Interviewer: What is the target?

Designer: A CREG-like beta-barrel domain-containing protein from a Candidatus Rokubacteria bacterium, possibly just one domain of it. The site combines loops with nearby helices and strands. All structures and binding verdicts here come from computation, not experiment.

Interviewer: The target sequence is: MSPPPAAPQPSYAERARKLVQLAPAGMLSTVSRRHAGHPFGSVMPYALDEQGTPLFLISAMAVHTQNLEADPRASLLVTPPDWSDNPLAGERVTLMGRAARVADDRQSVARAAYLDRHPEASQWADFGDFGFWWLEVADIYYVGGFGSMGWVTPAEYATARP

The starting nanobody, numbered sequentially along its chain, is: QVQLVESGGGLVQAGDSLRLSCAASGLTFSNYIMGWFRQAPGREREFVASINWEGDKIYGTDSVKGRFAISRDNAKNTMYLQMNSLKPEDTAVYYCAARDIEGAVGLQIYWGQGTQVTVSS

This is the structural model for those sequences.
């Protein structure tokens, strides 16, 4: 007689959502406009909607924003806030997708969500060159450390709870 | 220590022009995005215009479009706001601001003390 099944381990989707909720910022990769085809990296604070969709507040003058205007493809790499001396031992997640501006009639909702997570951004959010952008997630790769890794669909990611 | 000092405000009549200046010190001016904000009595501070480090990209609020022009002179560490066709609703304290081009959480915006602009009808 087998023992009763153990409680299920969190799915990669659940682990990804938890990590994205925990970390205040990630590393955004964009396609360089200046050096065509090259990836360009930025430190990127983000907020989230209820489905774990990243929300950015970025200046139209910034290099990453100019890149996104030319080519909306992006990825966001998220690591734990206090990753260790051995960074490959910790979990991480890559969210891949296309960035899009938040619609004009959704600006105050986006502003509220972003400032709830990053209240200090009230200092610069009102510069007229800043705008809110979503990363519309197309695919997710989760790594939990040492052999624990896999792809997560956007549907699995969006429906998972952190 | 970063300092931003505005000048050029004053009392003028509707239809007049003024040129505001913002002198910056304690920073490498050419590395900063510069901007103007204004605050009328009893109202929240509002964005007026901003200009990138090289001066080739400019953003301005709709209510001043075509009337105000922002510029900068990196050799003099100074930003300007040329205000033409002034209206009584332009009456406010005007603030200079400076911020870094690229940001992480917790970036600091430096503010000036403000200069009063009063437009009588």
């Amino acid at each position: 007689m087998s023992p009763p099944p153990a409680a299920p381990q969190p799915s990669y989707a659940e682990r990804a959502r938890k990590l994205v909720q925990l970390a205040p910022a990630g590393m955004l990769s964009t396609v360089s406009r200046r050096h065509a085809g090259h990836p360009f990296g930025s430190v990127m604070p983000y907020a989230l909607d209820e489905q774990g969709t990243p929300l950015f507040l970025i200046s139209a003058m910034a290099v990453h924003t100019q890149n996104l205007e030319a080519d909306p493809r992006a990825s966001l790499l998220v690591t734990p806030p206090d990753w260790s001396d051995n960074p490959l031992a910790g979990e991480r997640v890559t969210l891949m997708g296309r960035a899009a501006r938040v619609a004009d009639d959704r600006q105050s909702v986006a502003r509220a969500a972003y400032l709830d997570r990053h209240p200090e951004a009230s200092q610069w959010a009102d510069f007229g060159d800043f705008g809110f952008w979503w990363l519309e997630v197309a695919d997710i790769y989760y790594v939990g450390g040492f052999g624990s890794m896999g792809w997560v669909t956007p549907a699995e990611y969006a429906t998972a709870r952190p | 220590q970063v300092q931003l000092v505005e000048s050029g405000g004053g009392l003028v009549q509707a239809g007049d022009s003024l040129r505001l200046s913002c002198a910056a010190s304690g920073l490498t001016f050419s590395n900063y995005i510069m901007g103007w904000f204004r605050q009328a009595p009893g109202r929240e501070r509002e964005f007026v215009a901003s200009i990138n480090w090289e001066g080739d990209k400019i953003y301005g609020t709709d209510s001043v479009k075509g009337r105000f022009a922002i510029s900068r002179d990196n050799a003099k560490n100074t930003m300007y706001l040329q205000m033409n066709s002034l209206k009584p609703e332009d009456t406010a304290v005007y603030y200079c601001a400076a911020r870094d081009i690229e940001g992480a959480v917790g970036l600091q915006i430096y503010w000036g003390q403000g200069t009063q602009v009063t437009v009588s009808s």

How do they meet?

Designer: The binder's Ile33, Asn52 and Tyr59 rest against target Met61. Its framework Phe37 and Phe47, with CDR3 Ala97, Arg99 and Ile109, gather around target Phe127, and Arg99 forms a salt bridge with target Asp129. This is our first reference, the best design so far, on which each candidate is built.

Interviewer: What comes of arginine in place of Ser50, with glycine in place of Ala104?

Designer: That candidate is a poorer predicted binder, and has no reliable pose. In CDR2, Ser50 touches target Phe127 and hydrogen-bonds to Asp129, while CDR3 Ala104 only grazes the target. Arginine may be too long for serine's space, but the mutations can't be separated.

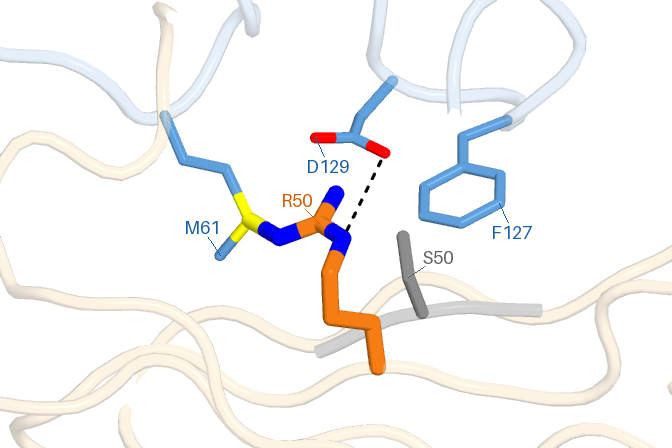
Arginine in place of Ser50 near target Met61, Phe127 and Asp129, with the old side chain gray, the new one orange and target residues blue. The close-ups each come from a single predicted structure, whose polar contacts are dashed; the text counts only contacts that most of the models share.

Interviewer: And aspartate in place of Glu102, with asparagine in place of Gly103?

Designer: Predicted binding is about the same, so the reference stays. The shorter acid loses glutamate's hydrogen bond to target His64, while the asparagine brushes Ser42, Val43 and His64. That bond seems dispensable, unless the new contacts offset it.

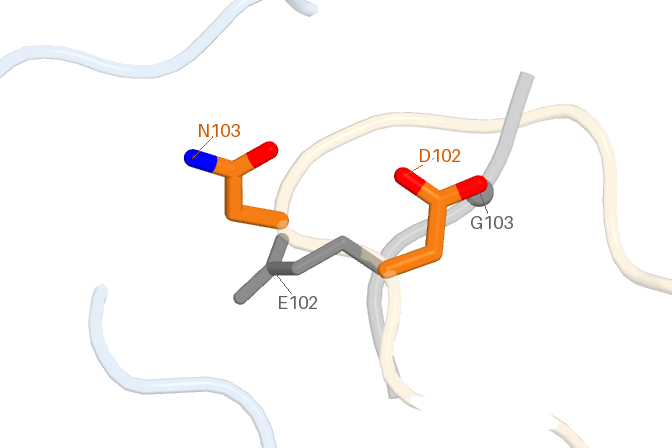
Aspartate in place of Glu102 and asparagine in place of Gly103, with the old binder overlaid on the new pose and no target residue near enough to draw.

Interviewer: What about phenylalanine in place of Gly35 and tyrosine in place of Leu107?

Designer: The predicted effect is neutral. Light touches become fuller contacts, the CDR1 phenylalanine with target Phe127 and Asp129, the CDR3 tyrosine with Trp124 and Phe130. The pose shifts and binder Trp111 reaches Phe127, yet the added contact brings no advantage.

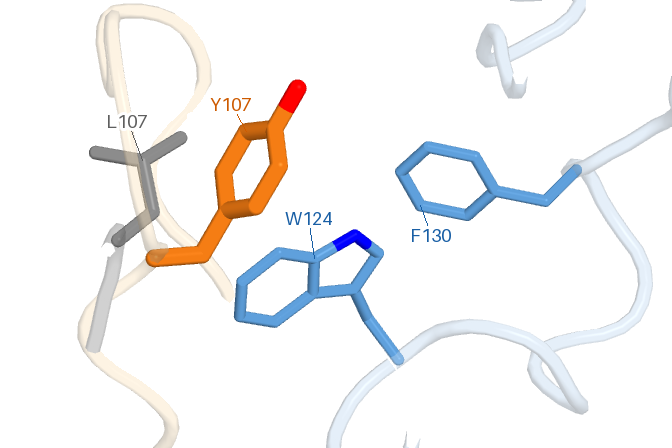
Tyrosine in place of Leu107, with target Trp124 and Phe130.

Interviewer: Suppose we take tyrosine in place of Asn52 and methionine in place of Ala97.

Designer: It is predicted to bind more weakly, with no dependable pose. The original residues lie against target Met61 and Phe127, respectively. Both replacements are larger, so crowding at either spot is plausible.

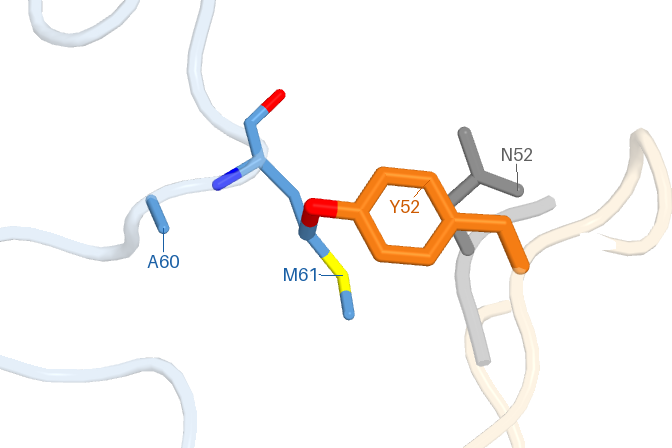
Tyrosine in place of Asn52, with target Ala60 and Met61.

Interviewer: How does asparagine in place of Val105 fare?

Designer: Predicted binding hardly moves. This CDR3 valine has no consistent partner, and asparagine only skims target residues such as Pro45, His64 and Trp124. Binder Tyr59 gains target Gly128 while Ile109 loses Phe127. We keep the valine.

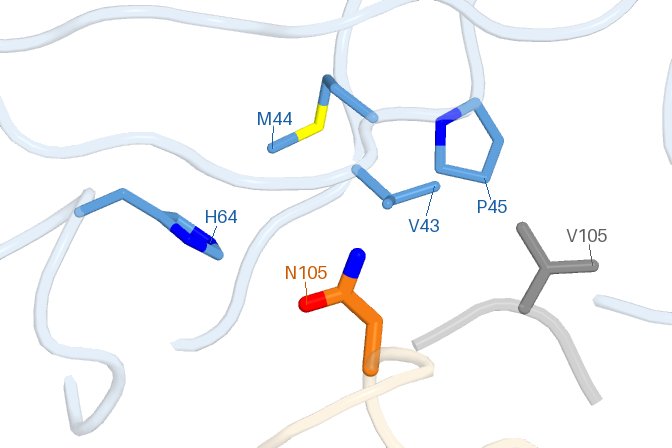
Asparagine in place of Val105, with target Val43, Met44, Pro45 and His64, and the old binder overlaid on the new pose.

Interviewer: What about valine in place of both Ile101 and Ile109?

Designer: This is a better predicted binder and becomes the reference. Position 101 gives up a faint touch on target Ala62. Position 109 keeps Gln123 and Trp124 but lets go of Phe127, and binder Tyr59 picks up Gly128. Each valine is one carbon smaller, which might let CDR3 settle more easily, though the contacts offer no clear explanation.

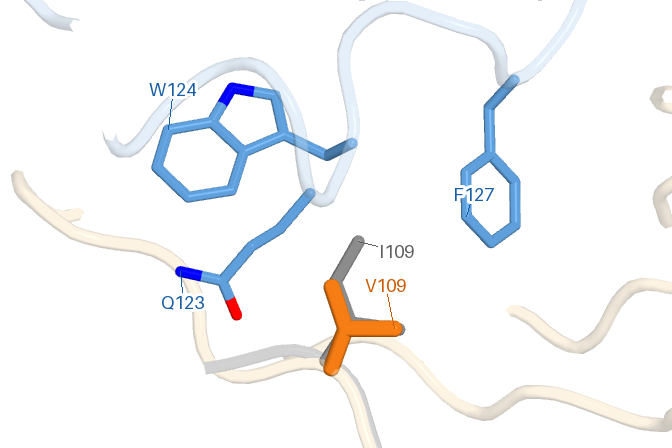
Valine in place of Ile109, with target Gln123, Trp124 and Phe127.

Interviewer: Then proline in place of Ala104, with isoleucine in place of Val109?

Designer: The predicted effect is negative. Neither residue at 104 holds a steady contact. The restored isoleucine keeps target Trp124 but loses Gln123, and binder Phe37 comes off Asp126. The extra bulk could be responsible, or proline's constraint on the loop.

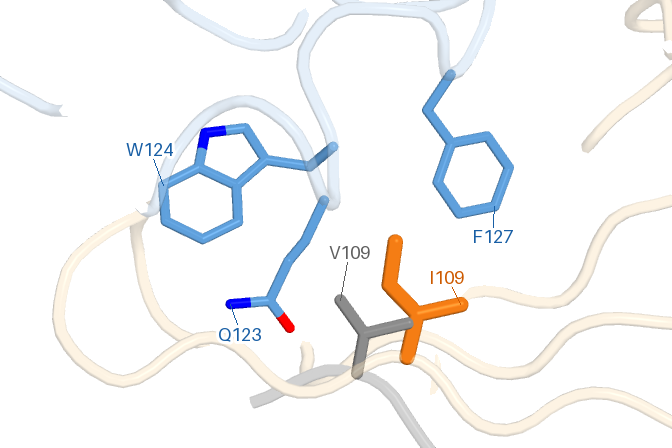
Isoleucine in place of Val109, with target Gln123, Trp124 and Phe127.

Interviewer: What does arginine in place of Asp56 do?

Designer: It makes a poorer predicted binder. This CDR2 aspartate has no stable partner, and arginine only grazes target Ala60, Met61, Gln66 and Glu69, forming no salt bridge. The pose shifts: binder Ile58 gains Met61, and Val109 and Trp111 gain Phe127, but Tyr59 leaves Met61 and Gly128, and Phe37 leaves Asp126. In this pose, the new charge seems to earn little.

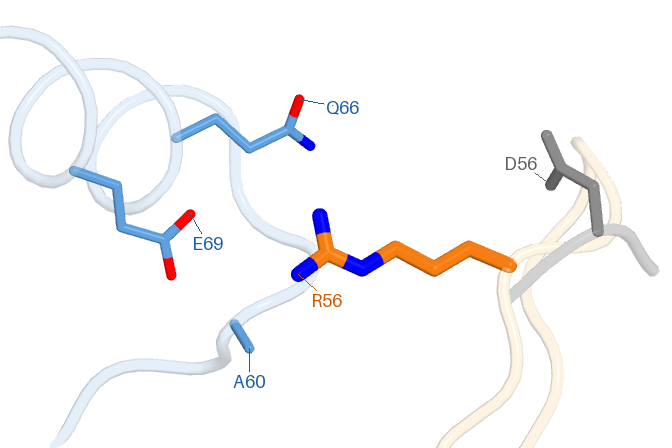
Arginine in place of Asp56, with target Ala60, Gln66 and Glu69.

Interviewer: And aspartate in place of Glu102, alongside isoleucine in place of Leu107?

Designer: Predicted binding is essentially unchanged, as is the reference. Neither acid engages the target steadily. Leu107 now lies against target Trp124 and Phe130, and isoleucine retains only Trp124, at no evident cost.

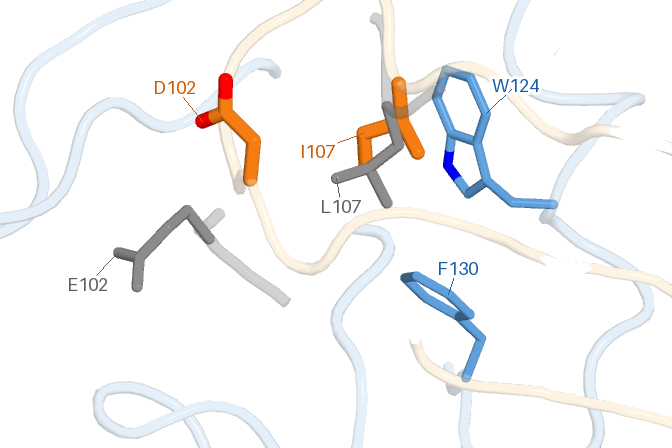
Isoleucine in place of Leu107 and aspartate in place of Glu102, with target Trp124 and Phe130.

Interviewer: How about phenylalanine in place of Tyr59 and isoleucine in place of Gly106?

Designer: The candidate is predicted to bind more weakly. Without its hydroxyl, the CDR2 ring keeps target Ala60, Met61 and Asp129 but loses Gly128. Isoleucine gives up glycine's light touch on Trp124, though binder Val109 gains Phe127. The missing hydroxyl or a less flexible CDR3 could account for it.

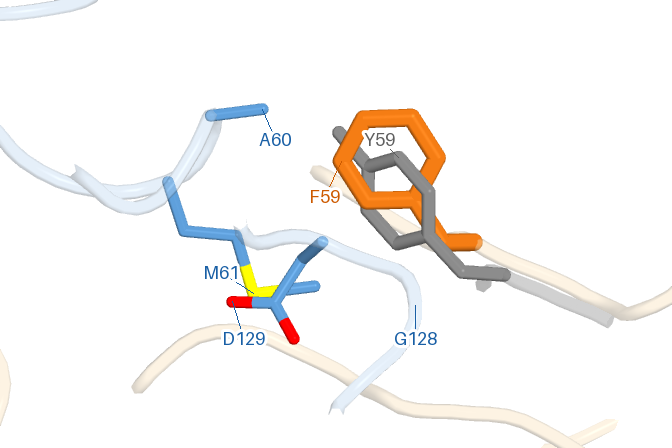
Phenylalanine in place of Tyr59, with target Ala60, Met61, Gly128 and Asp129.

Interviewer: What happens with glycine in place of Lys57 and methionine in place of Ala97?

Designer: The predicted effect is strongly negative. Lys57 in CDR2 brushes target Met61 and Gln66, glycine only Met61. Methionine presses on Phe127, which alanine now just grazes, but binder Phe37 loses Asp126 and Val109 loses Gln123. The bulk may displace its neighbors, and glycine may loosen CDR2.

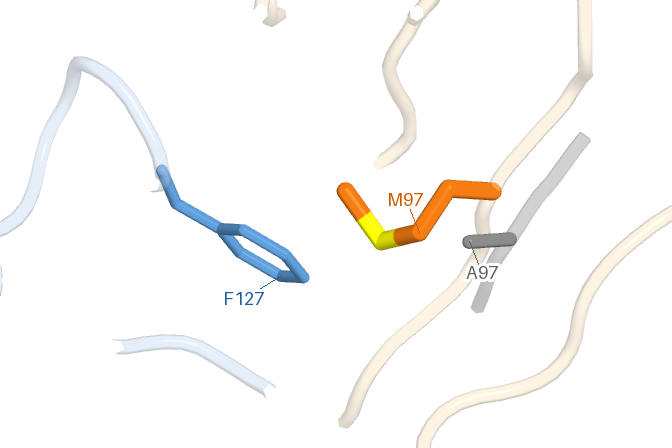
Methionine in place of Ala97, with target Phe127.

Interviewer: And tyrosine in place of Ile33, with phenylalanine in place of Ala97?

Designer: A poorer predicted binder results. The CDR1 tyrosine keeps contact with target Met61 and adds hydrogen bonds to the backbone of Met61 and Ala62. The phenylalanine meets Phe127, as do binder Val109 and Trp111, while Val109 loses Gln123. Larger residues at 97 keep appearing in weaker predictions, which suggests limited room, although none comes as a lone mutation.

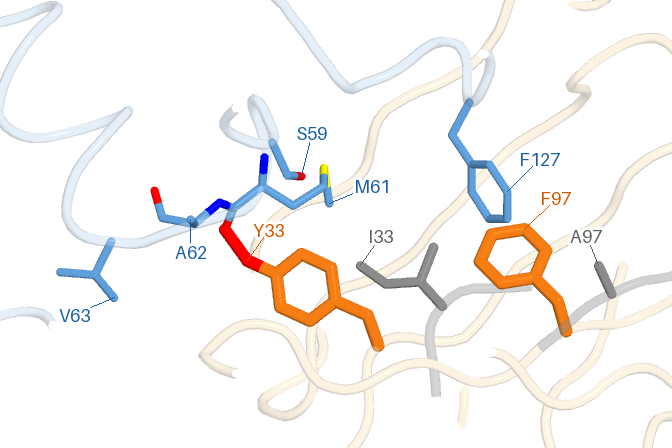
Tyrosine in place of Ile33 and phenylalanine in place of Ala97, with target Ser59, Met61, Ala62, Val63 and Phe127.

Interviewer: What about threonine in place of Lys57 and tyrosine in place of Arg99?

Designer: This one is predicted to bind more tightly, and is the new reference. Threonine retains just a light touch on target Met61. Tyrosine trades arginine's salt bridge with Asp129 for a hydrogen bond and lies against Phe127, Asp129 and Phe130. A ring with a polar tip plausibly suits that aromatic and acidic patch, though the credit belongs to the pair.

The pose also shifts. Binder Ile58 gains target Met61 and Asp129, and Val101 gains Ser59, while Phe37 leaves Asp126, Phe47 leaves Phe127 and Tyr59 leaves Met61.

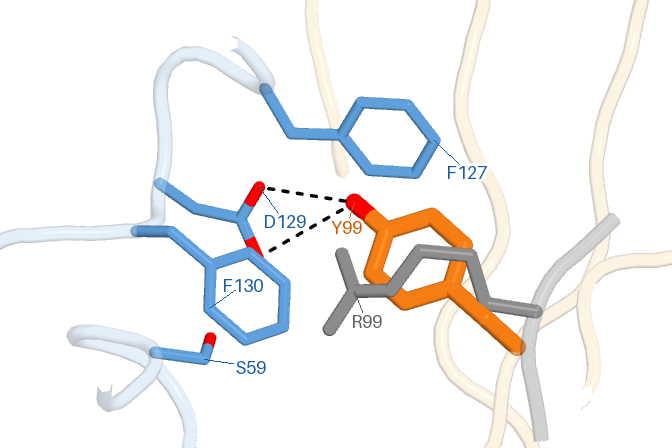
Tyrosine in place of Arg99, with target Ser59, Phe127, Asp129 and Phe130.

Interviewer: Then tryptophan in place of Tyr99, with phenylalanine in place of Leu107?

Designer: It is a much poorer predicted binder. Tryptophan loses the hydrogen bond and target Phe127, only skimming Asp129 and Phe130. Phenylalanine keeps neither of leucine's partners, Trp124 and Phe130, and binder Glu102 loses a hydrogen bond to the backbone of target Val63. An earlier candidate tolerates tyrosine at 107, so I suspect the tryptophan more, without proof.

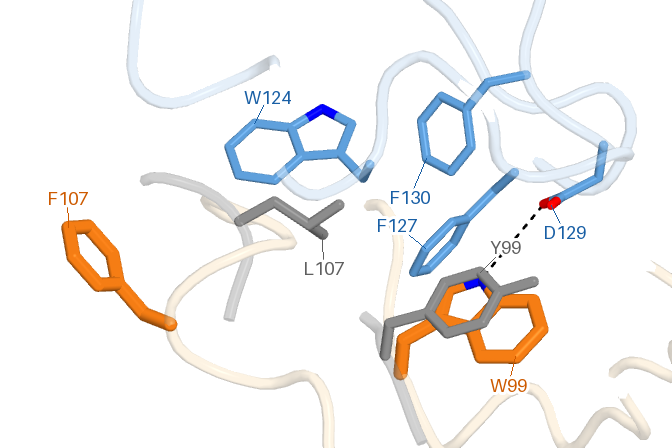
Tryptophan in place of Tyr99 and phenylalanine in place of Leu107, with target Trp124, Phe127, Asp129 and Phe130.

Interviewer: What does arginine in place of Asp56 do on this reference?

Designer: The predicted effect is positive, and we carry it forward. Aspartate here hydrogen-bonds to target Gln66. Arginine instead bonds to the backbone of Ala60, lies along Met61 and forms a salt bridge with Glu69, while binder Phe47 regains Phe127. The same mutation hurts the prediction earlier, so the pose that comes with Thr57 and Tyr99 probably puts these partners within proper reach.

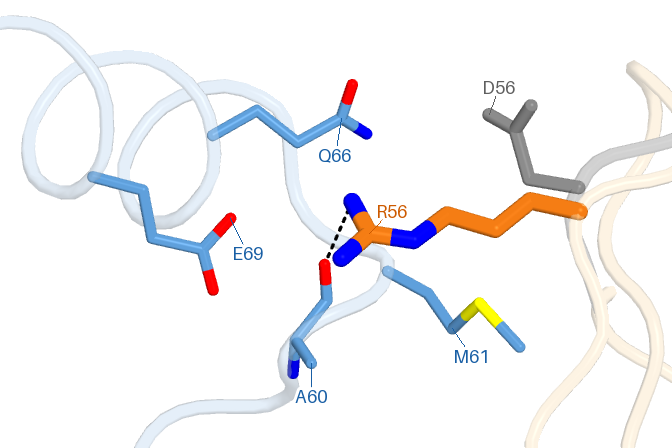
Arginine in place of Asp56, with target Ala60, Met61, Gln66 and Glu69.

Interviewer: And isoleucine in place of Leu107, by itself?

Designer: It is neither a better nor a poorer predicted binder. Both isomers contact target Trp124 and Phe130, which seem indifferent to the branching. Binder Arg56 adds contact with target Gln66, but the leucine stays.

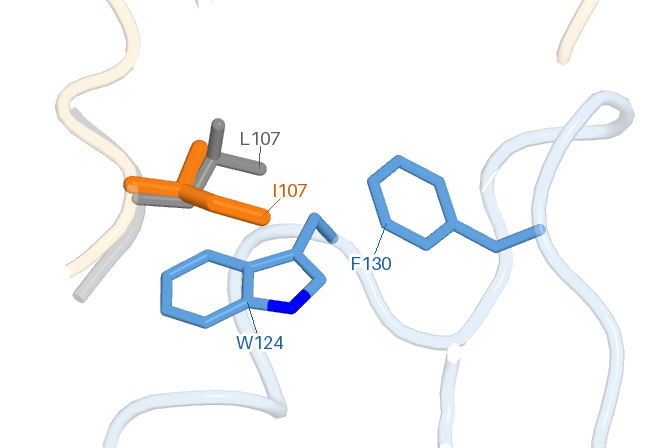
Isoleucine in place of Leu107, with target Trp124 and Phe130.

Interviewer: What if aspartate in place of Glu102 accompanies isoleucine in place of Leu107?

Designer: The prediction stays level, and neither is kept. Isoleucine again holds target Trp124 and Phe130. Glu102 rests on Ala62 and Val63 and bonds to the Val63 backbone, whereas aspartate only brushes those two and His64. That hydrogen bond apparently contributes little.

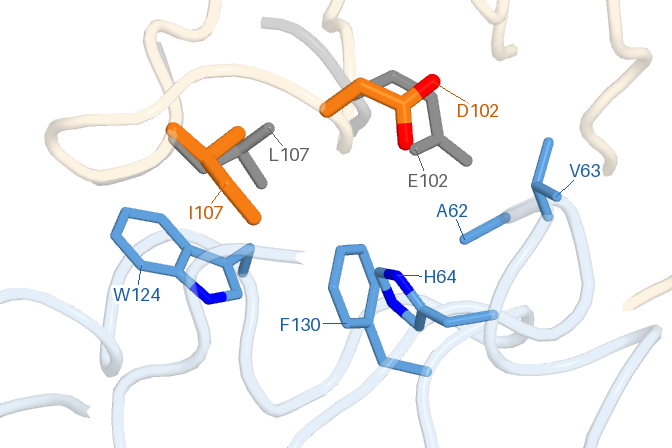
Aspartate in place of Glu102 and isoleucine in place of Leu107, with target Ala62, Val63, His64, Trp124 and Phe130.

Interviewer: How about valine in place of both Ile33 and Ile58?

Designer: The candidate is predicted to bind more tightly and becomes the reference. Both valines keep their contacts, 33 with target Met61 and 58 with Met61 and Asp129. Binder Asn52 gains a hydrogen bond to the Met61 backbone, so the smaller pair may allow a closer approach.

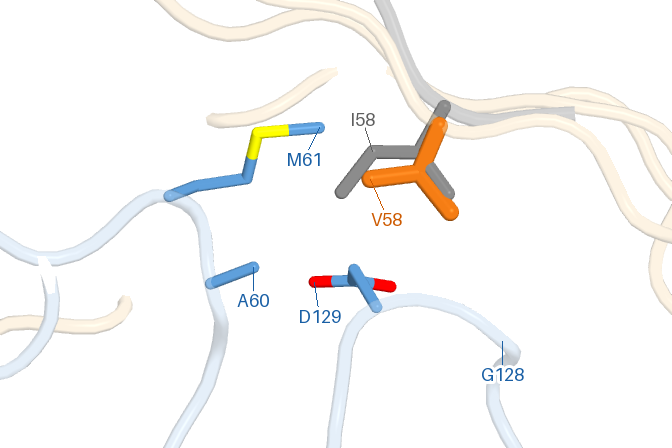
Valine in place of Ile58, with target Ala60, Met61, Gly128 and Asp129.

Interviewer: Which design is best overall?

Designer: That one, a far better predicted binder than the start, with a confidently modelled interface. It carries valine at 33, 58, 101 and 109, plus Arg56, Thr57 and Tyr99.

Its sequence is: QVQLVESGGGLVQAGDSLRLSCAASGLTFSNYVMGWFRQAPGREREFVASINWEGRTVYGTDSVKGRFAISRDNAKNTMYLQMNSLKPEDTAVYYCAAYDVEGAVGLQVYWGQGTQVTVSS

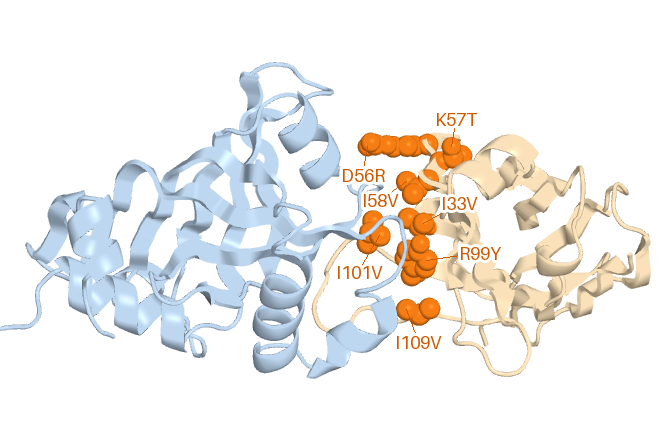
The final complex, with the target pale blue, the binder pale orange and side chains that differ from the start as orange spheres.

Interviewer: So what does this target want from a binder?

Designer: The predictions favor covering two patches. Around target Met61, they favor compact hydrophobic residues at binder 33 and 58, with Asn52 bonding to the backbone. Arginine at 56 helps when the pose lets it reach target Ala60 and Glu69.

Around target Phe127, they favor the framework aromatics Phe37, Phe47 and Trp111, valine at 109, and a tyrosine at 99 that also touches Phe130 and bonds to Asp129. Binder Val101 meets target Ser59, Ala62 and Phe130, and either leucine or isoleucine at 107 suits Trp124.

With the caution that the evidence comes from paired mutations, they disfavor bulk at binder 50, 52 and 97, tryptophan at 99, glycine at 57, and replacing Tyr59, Ala104 or Gly106 as these candidates do. Extra contacts alone don't reliably improve predicted binding, and a side chain's value can change with the pose.